Q: The target is an acyl-CoA thioester hydrolase from Opitutae, possibly just one domain of it: MIVSETKIRVRYAETDKMGIAYHANYFTWFEVARVNMLDELGASYRDLEAEGFLLPVLDCRAKFLRSAFFDDRLVVKTVMKDPPLARIELAYEVMRGEELICTGNTAHGFITQEGEISRPPPRFMTLIRQRFGKQD

The starting design is a 75-residue minibinder: GRAVREARISFSRANLRFFLDREAGRIAEADRPLLERLQHLIETGGDPLEAAALFYKLAQRHDLPLEAPYRFEFR

A model of the two together, with the target as the first chain:
Amino acid sequence: MIVSETKIRVRYAETDKMGIAYHANYFTWFEVARVNMLDELGASYRDLEAEGFLLPVLDCRAKFLRSAFFDDRLVVKTVMKDPPLARIELAYEVMRGEELICTGNTAHGFITQEGEISRPPPRFMTLIRQRFGKQD
Amino acid sequence: GRAVREARISFSRANLRFFLDREAGRIAEADRPLLERLQHLIETGGDPLEAAALFYKLAQRHDLPLEAPYRFEFR
Repeated sequence: MIVSETKIRVRYAETDKMGIAYHANYFTWFEVARVNMLDELGASYRDLEAEGFLLPVLDCRAKFLRSAFFDDRLVVKTVMKDPPLARIELAYEVMRGEELICTGNTAHGFITQEGEISRPPPRFMTLIRQRFGKQD
Repeated sequence: GRAVREARISFSRANLRFFLDREAGRIAEADRPLLERLQHLIETGGDPLEAAALFYKLAQRHDLPLEAPYRFEFR
């Protein structure tokens, strides 16, 4: 599997008057983490778009277990469990130290900029498979 | 209890239909076949990825809000 970790620091703009993060911000944190993971793979969103592909979100889910507060230091652990077939599927865990704050899942499809359904681009799949096919 | 809460954001045919019913007049005549193809997919329960692809094409050409098809649910 492929694992990526992204640090997030909760900002005032992300919280209500009580300092509690709005739930919608978790999807933004997932996006930051997902972008970072693809960057680390050498398969950035920017490169995919320059190659004529888009990666629309099909589904995002989150379960909120504990509140996050202004200035919390969080780590988003993002996991790609299997190489993509038609879709990229990612799992997320948001940690505050040893506390599990939130879990999530997202699914993404590939389309061309012409508006046609696409399989994952061959160069993208090469980069992904290299990470799954690494020694042992 | 309600100590555990969930949220979901998903591509919604209903939201997309509602948006298109209101905003179809913004689509150029040359792109009416694409709009009609998209409307047909929505009506027949077609593949949401195909619907997303057609919507993104129209949105790019007509500066439509990309968030329009999405539904946010909190439980």

How does it sit?

A: Every structure and every change in binding here is computed, not measured. The binder's first strand pairs with a target strand, backbone to backbone, from target Leu58 to Phe64. Its third helix lies against target loops around Pro56, Ile111 and Ile117. Its second strand brings Tyr70, Phe72 and Phe74 to target Val57, Phe27 and His23, respectively.

Q: Each candidate makes replacements in the parent, the best binder so far. With E50R and A53Q, is predicted binding tightened or loosened?

A: Greatly loosened, by the look of it. In the parent's third helix, Glu50 touches target Ile117, and Ala53 nestles against target Ile111, Gly115 and Glu116. The candidate has no reliable pose. Glutamine may crowd alanine's spot, though either replacement could be responsible.

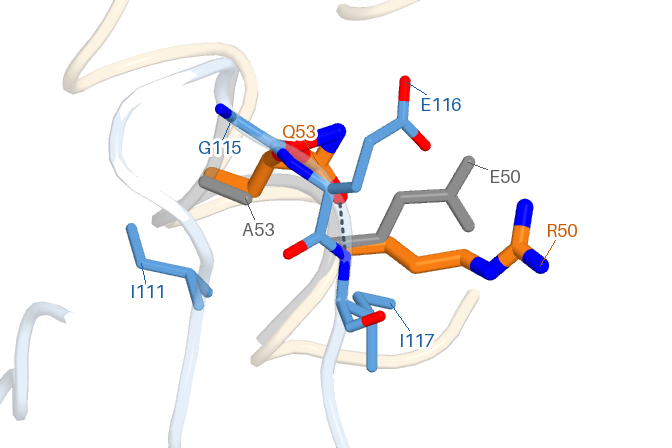
A53Q and E50R near target Ile111, Gly115, Glu116 and Ile117, with old side chains gray, new ones orange and target residues blue. Throughout, dashed lines are the polar contacts of just the one model drawn; the text follows the consensus of the predictions, so the two can differ.

Q: Could A7N with A53P give the binder a tighter hold?

A: No, a far looser hold is predicted. Binder Ala7 pairs with target Ala62 and faces target Phe27 and Phe64, greasy surroundings for asparagine, while proline may distort the third helix. With no dependable pose, both remain guesses.

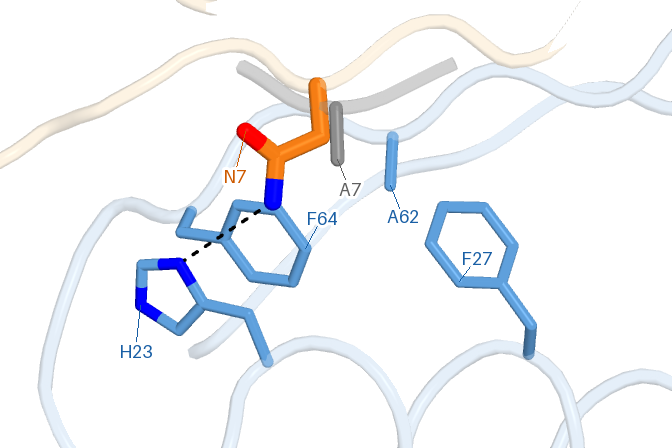
A7N near target His23, Phe27, Ala62 and Phe64.

Q: Does the F11M, F74L candidate bind more tightly than the parent?

A: No, about as tightly, in the prediction. Binder Leu74 keeps phenylalanine's contacts with target His23 and Phe64, so a ring seems optional there. Met11, in the first strand, loses the backbone hydrogen bond to target Leu58 without evident net cost.

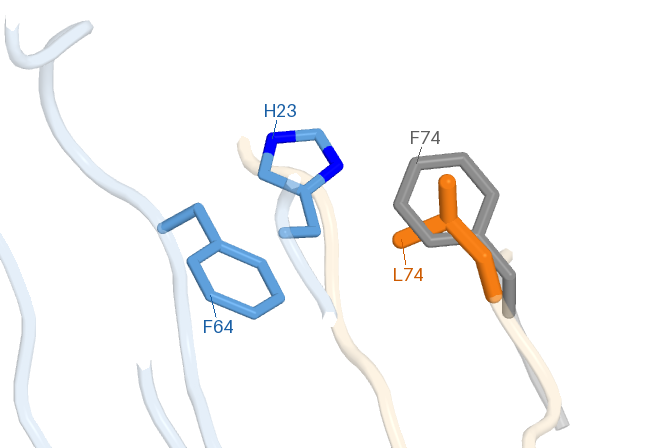
F74L beside target His23 and Phe64.

Q: Can L54I with F74Y out-bind the parent?

A: No, it is a predicted tie. Binder position 54 only grazes target Gly115 either way. Tyr74 keeps the old contacts and adds a hydrogen bond to target His23, with no visible gain.

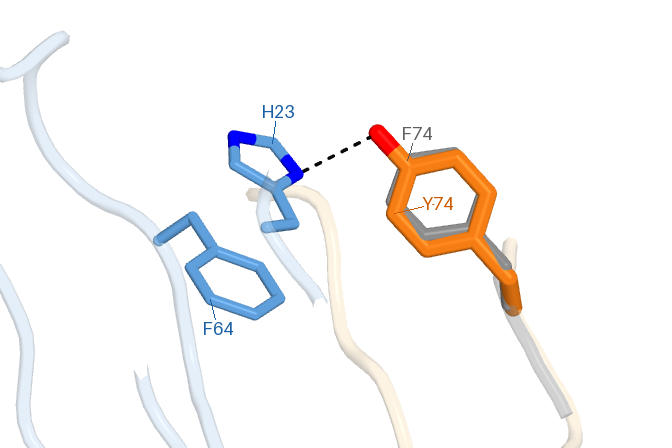
F74Y beside target His23 and Phe64.

Q: Is the F11Y, L49K candidate worse at binding than the parent?

A: Yes, it is predicted to be much worse, with no trustworthy pose. Binder Leu49 rests on target Gly109, Ile111 and Ile117, a nonpolar patch where lysine's charge is probably unwelcome. Tyr11, at the end of the strand pairing, may contribute too.

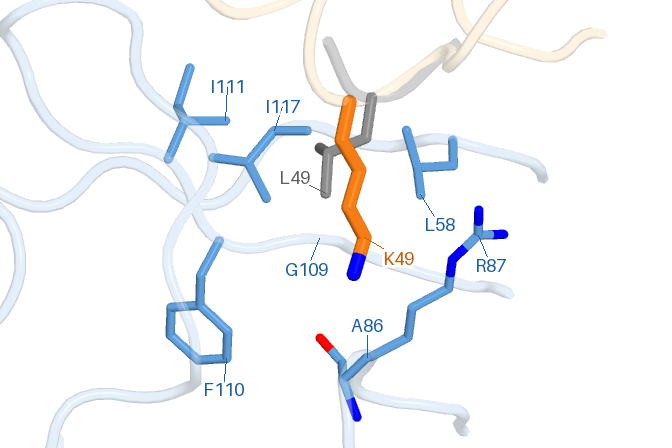
L49K near target Leu58, Gly109, Ile111 and Ile117, with the candidate laid onto the earlier design's pose.

Q: Are K57Y and Q60R predicted to strengthen or weaken binding?

A: To strengthen it, so this becomes the parent. Both sit in the third helix. Tyr57 gives up lysine's hydrogen bond to the target Glu114 backbone but still lies against Glu114 and Gly115. Arg60 reaches target Leu54, whereas glutamine only brushed target Gln113. Broader surface contact may explain the gain, though neither replacement is isolated. Binder Phe72 meanwhile slips from target Ala24 and Phe27.

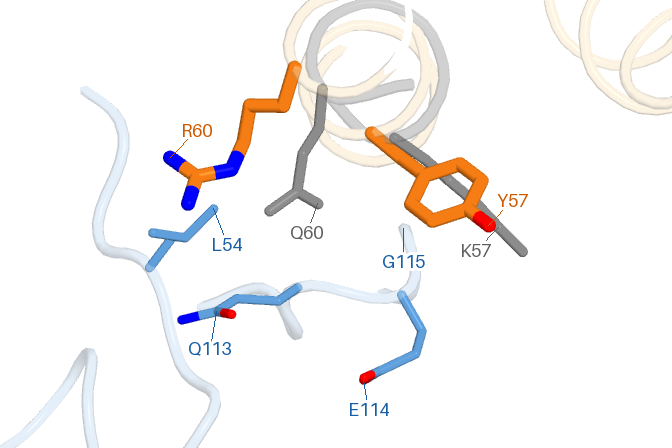
K57Y and Q60R near target Leu54, Gln113, Glu114 and Gly115.

Q: With E6V and R8Y, is binding tightened or loosened?

A: Sharply loosened, the prediction says, and no convincing pose emerges. In the parent's first strand, Glu6 touches target Lys63, and Arg8 forms a salt bridge with target Asp59, despite nearby target Arg61. Losing these complementary charges plausibly matters.

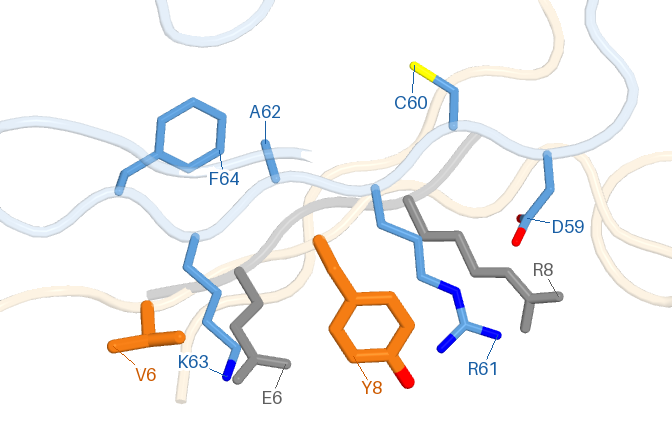
R8Y and E6V along target residues Asp59 to Phe64.

Q: Could E6Y with F74T tighten the hold?

A: No, the modelled hold is much looser. Binder Tyr6 leans on target Arg61 instead of Lys63, and the short Thr74 loses touch with target His23 and Phe64. Either change could be costly.

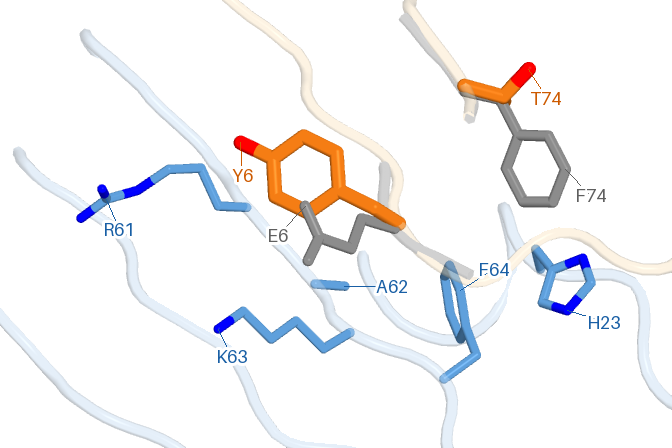
E6Y and F74T near target His23, Arg61, Lys63 and Phe64.

Q: Does the S10G, Y57L candidate bind more tightly?

A: No, far less tightly, as computed. Binder Ser10 only skims target Leu58 and Asp59, but flexible glycine may unsettle the strand, and the neighboring backbone bond to Leu58 disappears. Leu57 still touches target Glu114 and Gly115 and adds Gln113, yet binder Leu49 leaves target Gly109 and Ile111.

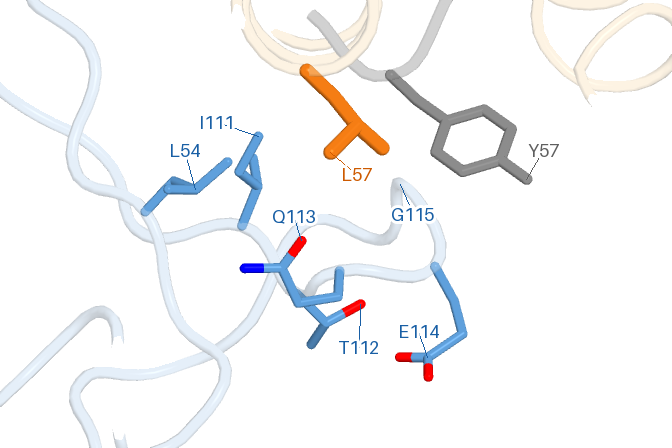
Y57L near target Gln113, Glu114 and Gly115.

Q: Can E50R with Y57M out-bind the parent?

A: No, it is expected to fall far short. Binder Arg50 trades target Ile117 for a salt bridge with Glu116 and a hydrogen bond to the Gly115 backbone. Met57 moves from target Glu114 and Gly115 to Gln113, and binder Tyr56 loses target Ile111. The new polar bonds apparently cannot offset the disturbed fit.

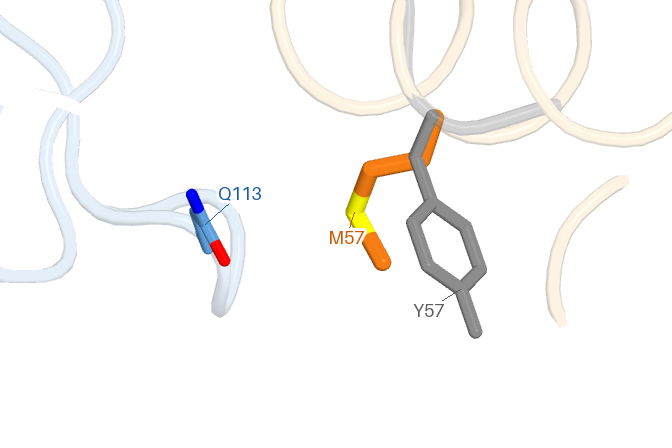
Y57M near target Gln113, with the old binder laid onto the new pose.

Q: Is the I9V candidate worse than the parent?

A: Yes, predicted binding is worse. Binder Val9, like isoleucine, touches target Phe27 and pairs with target Cys60. Valine is one carbon smaller and may fill the space less well, but the contacts show no clear cause.

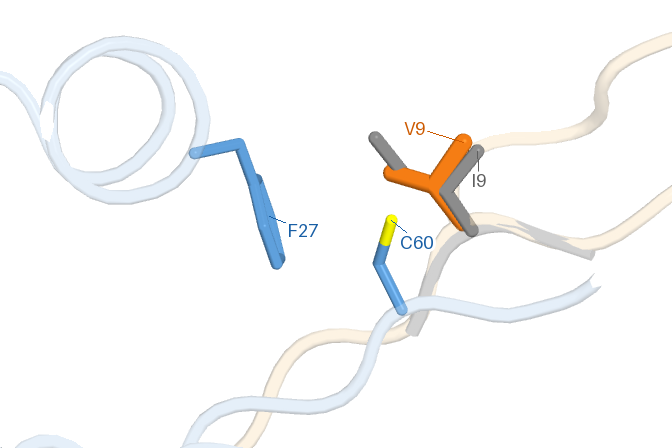
I9V beside target Phe27 and Cys60.

Q: Are A53L and Y57I predicted to strengthen or weaken binding?

A: To weaken it greatly. Binder Leu53 keeps target Ile111 but leaves Gly115 and Glu116 for Pro56, Leu58, Gly109 and Ile117. Ile57 shifts to target Leu54 and Ile111, while binder Leu49 loses target Gly109 and Ile111. This suggests a displaced helix, perhaps pushed by the bulkier leucine.

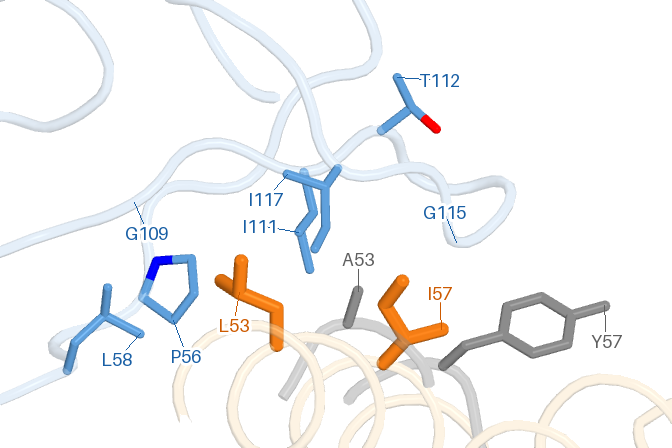
A53L and Y57I near target Pro56, Leu58, Gly109, Ile111 and Ile117.

Q: With A53P and F74E, is binding tightened or loosened?

A: Loosened a great deal, going by the prediction. Binder Pro53 touches target Ile111 and Ile117 but not Gly115 or Glu116, and binder Leu49 again loses part of its patch. Glu74 hydrogen-bonds to target His23 but gives up Phe64. Helix strain and lost nonpolar contact are both plausible causes.

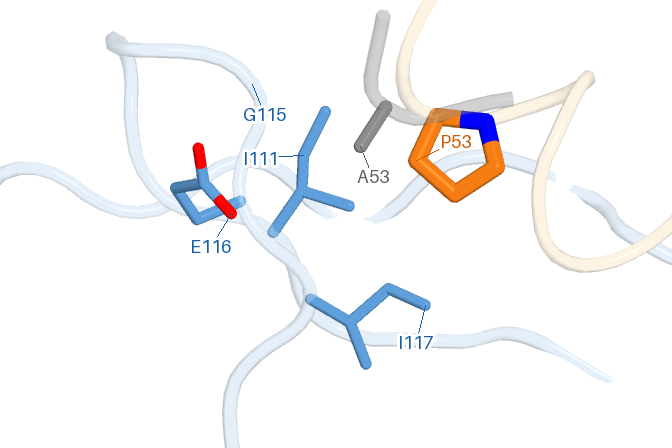
A53P near target Ile111, Gly115, Glu116 and Ile117.

Q: Could R5E with F74G give a tighter hold?

A: No, a looser one is expected. Gly74 has no side chain to reach target His23 and Phe64. Binder Glu5 keeps its backbone bond to Phe64, now leans on both residues and hydrogen-bonds to His23, perhaps compensating in part.

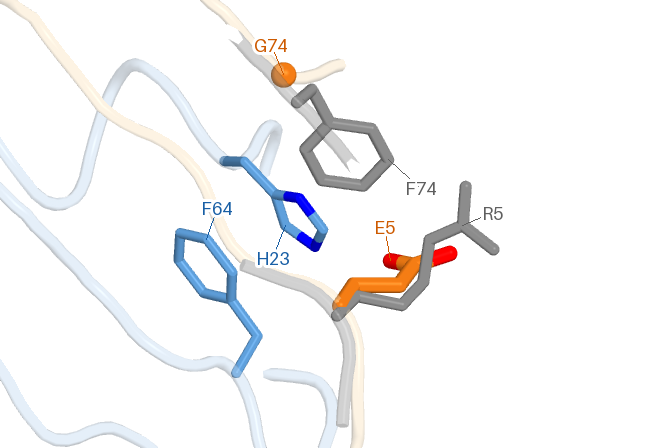
R5E and F74G near target His23 and Phe64.

Q: Does the E50S candidate bind more tightly?

A: No, less tightly, by prediction. Binder Glu50 lies against target Ile117, which serine scarcely reaches. Glutamate's length, or its greater liking for helices, may be what counts.

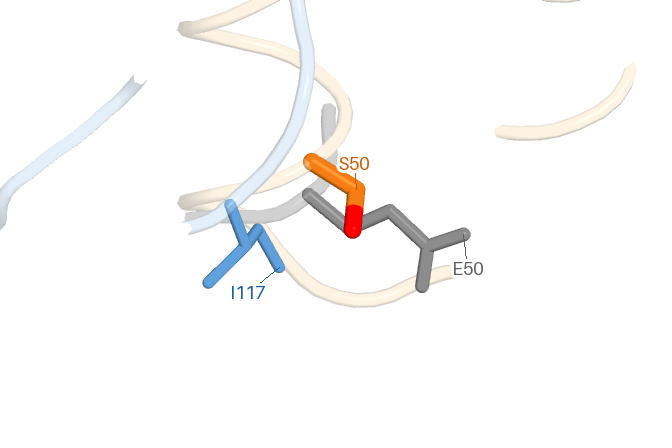
E50S beside target Ile117.

Q: Can F72Y out-bind the parent?

A: Yes, it is predicted to, and it becomes the parent. In the binder's second strand, Phe72 only grazes target Phe27, whereas Tyr72 settles against it. The hydroxyl makes no evident bond to the target, so better ring contact is the likely reason.

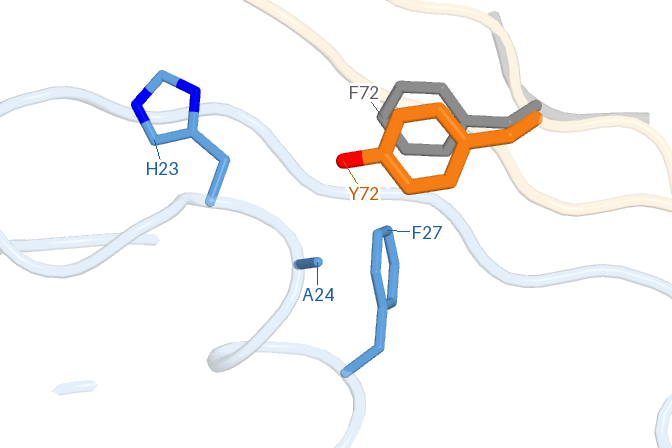
F72Y near target His23, Ala24 and Phe27.

Q: Is I9V, on this parent, worse at binding?

A: No, it is computed to be equivalent. Binder Val9 again keeps its contacts with target Phe27 and Cys60. Since binder Tyr72 also meets Phe27, it may cushion the lost carbon, though that is speculative.

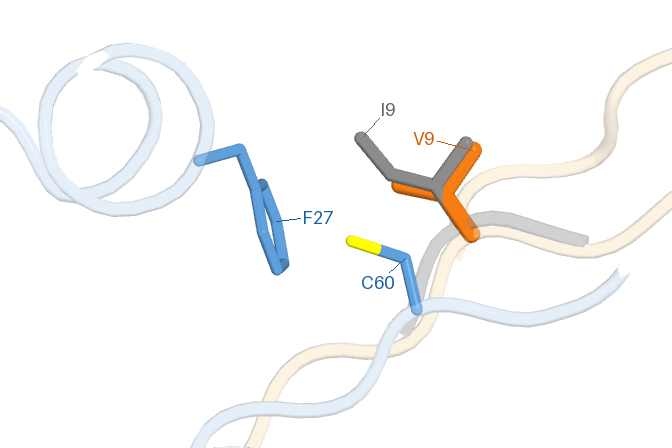
I9V next to target Phe27 and Cys60.

Q: Are V4P and A52I predicted to strengthen or weaken binding?

A: To strengthen it, and both are carried forward. Binder loop position 4 stays marginal, skimming target His23 instead of Phe64. In the third helix, Ala52 hardly reaches target Ile111, while Ile52 rests on target Pro56. That nonpolar contact may help, but proline's share is unknown. The gain comes despite binder Phe11 losing its backbone bond to target Leu58.

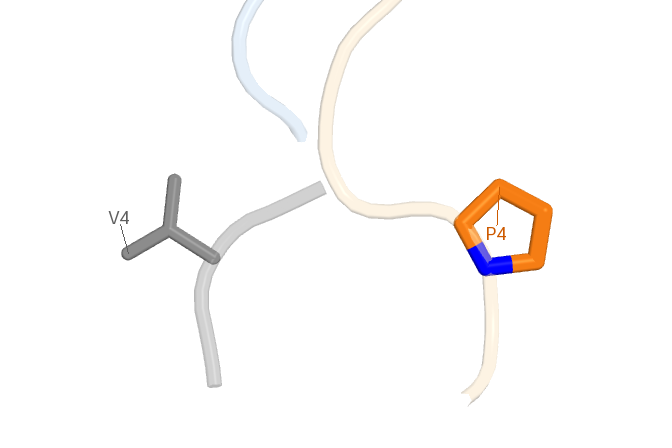
V4P with the old binder laid onto the new pose and no target residue close enough to draw.

Q: With I9D and Y70R, is binding tightened or loosened?

A: Heavily loosened, in the model. Binder Asp9 still pairs with target Cys60 but loses Phe27. Arg70 gives up tyrosine's contact with target Val57 and the hydrogen bond to its backbone. Charges probably suit these largely nonpolar sites poorly.

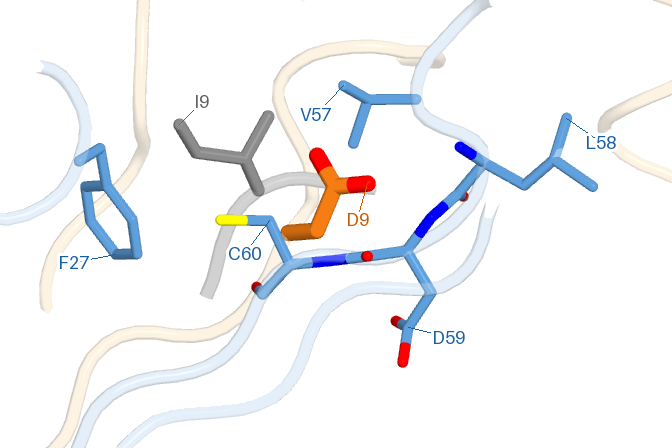
I9D near target Phe27, Leu58 and Cys60.

Q: Which design is best overall?

A: The one carrying V4P, A52I, K57Y, Q60R and F72Y, with a confidently modelled interface and far better predicted binding than the start: GRAPREARISFSRANLRFFLDREAGRIAEADRPLLERLQHLIETGGDPLEAIALFYYLARRHDLPLEAPYRYEFR

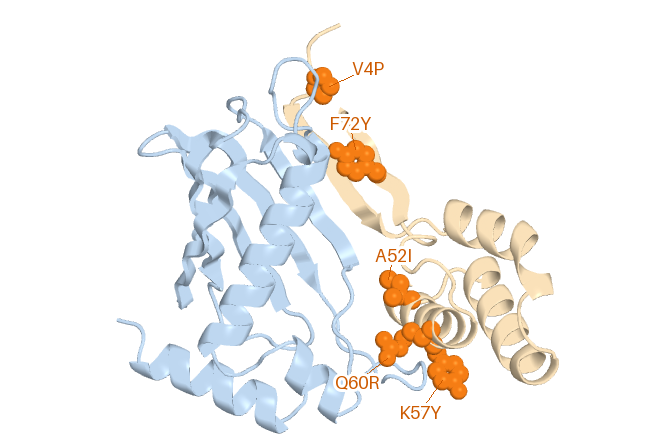
The final complex, with the target pale blue, the binder pale orange and side chains that differ from the start as orange spheres.

Q: What does this target want from a binder?

A: The predictions favor a strand paired with target Cys60, Ala62 and Phe64. Along it, they favor small Ala7 and nonpolar Ile9 toward target Phe27, with Glu6 and Arg8 facing target Lys63 and Asp59. On the second strand, they favor Tyr70 at target Val57, Tyr72 at target Phe27, and a sizeable hydrophobic residue at 74 beside target His23.

On the helix, they favor Leu49 and small Ala53 against target Ile111, Glu50 reaching target Ile117, and Ile52 and Tyr56 over target Pro56. Tyr57 covers target Glu114 and Gly115, and Arg60 reaches target Leu54.

They disfavor charge at binder positions 9, 49 and 70, bulk or proline at 53, tiny or charged residues at 74, and swapping Tyr57 for aliphatic side chains, although all of those judgments rest on paired replacements. New hydrogen bonds and salt bridges do not appear to rescue lost nonpolar fit.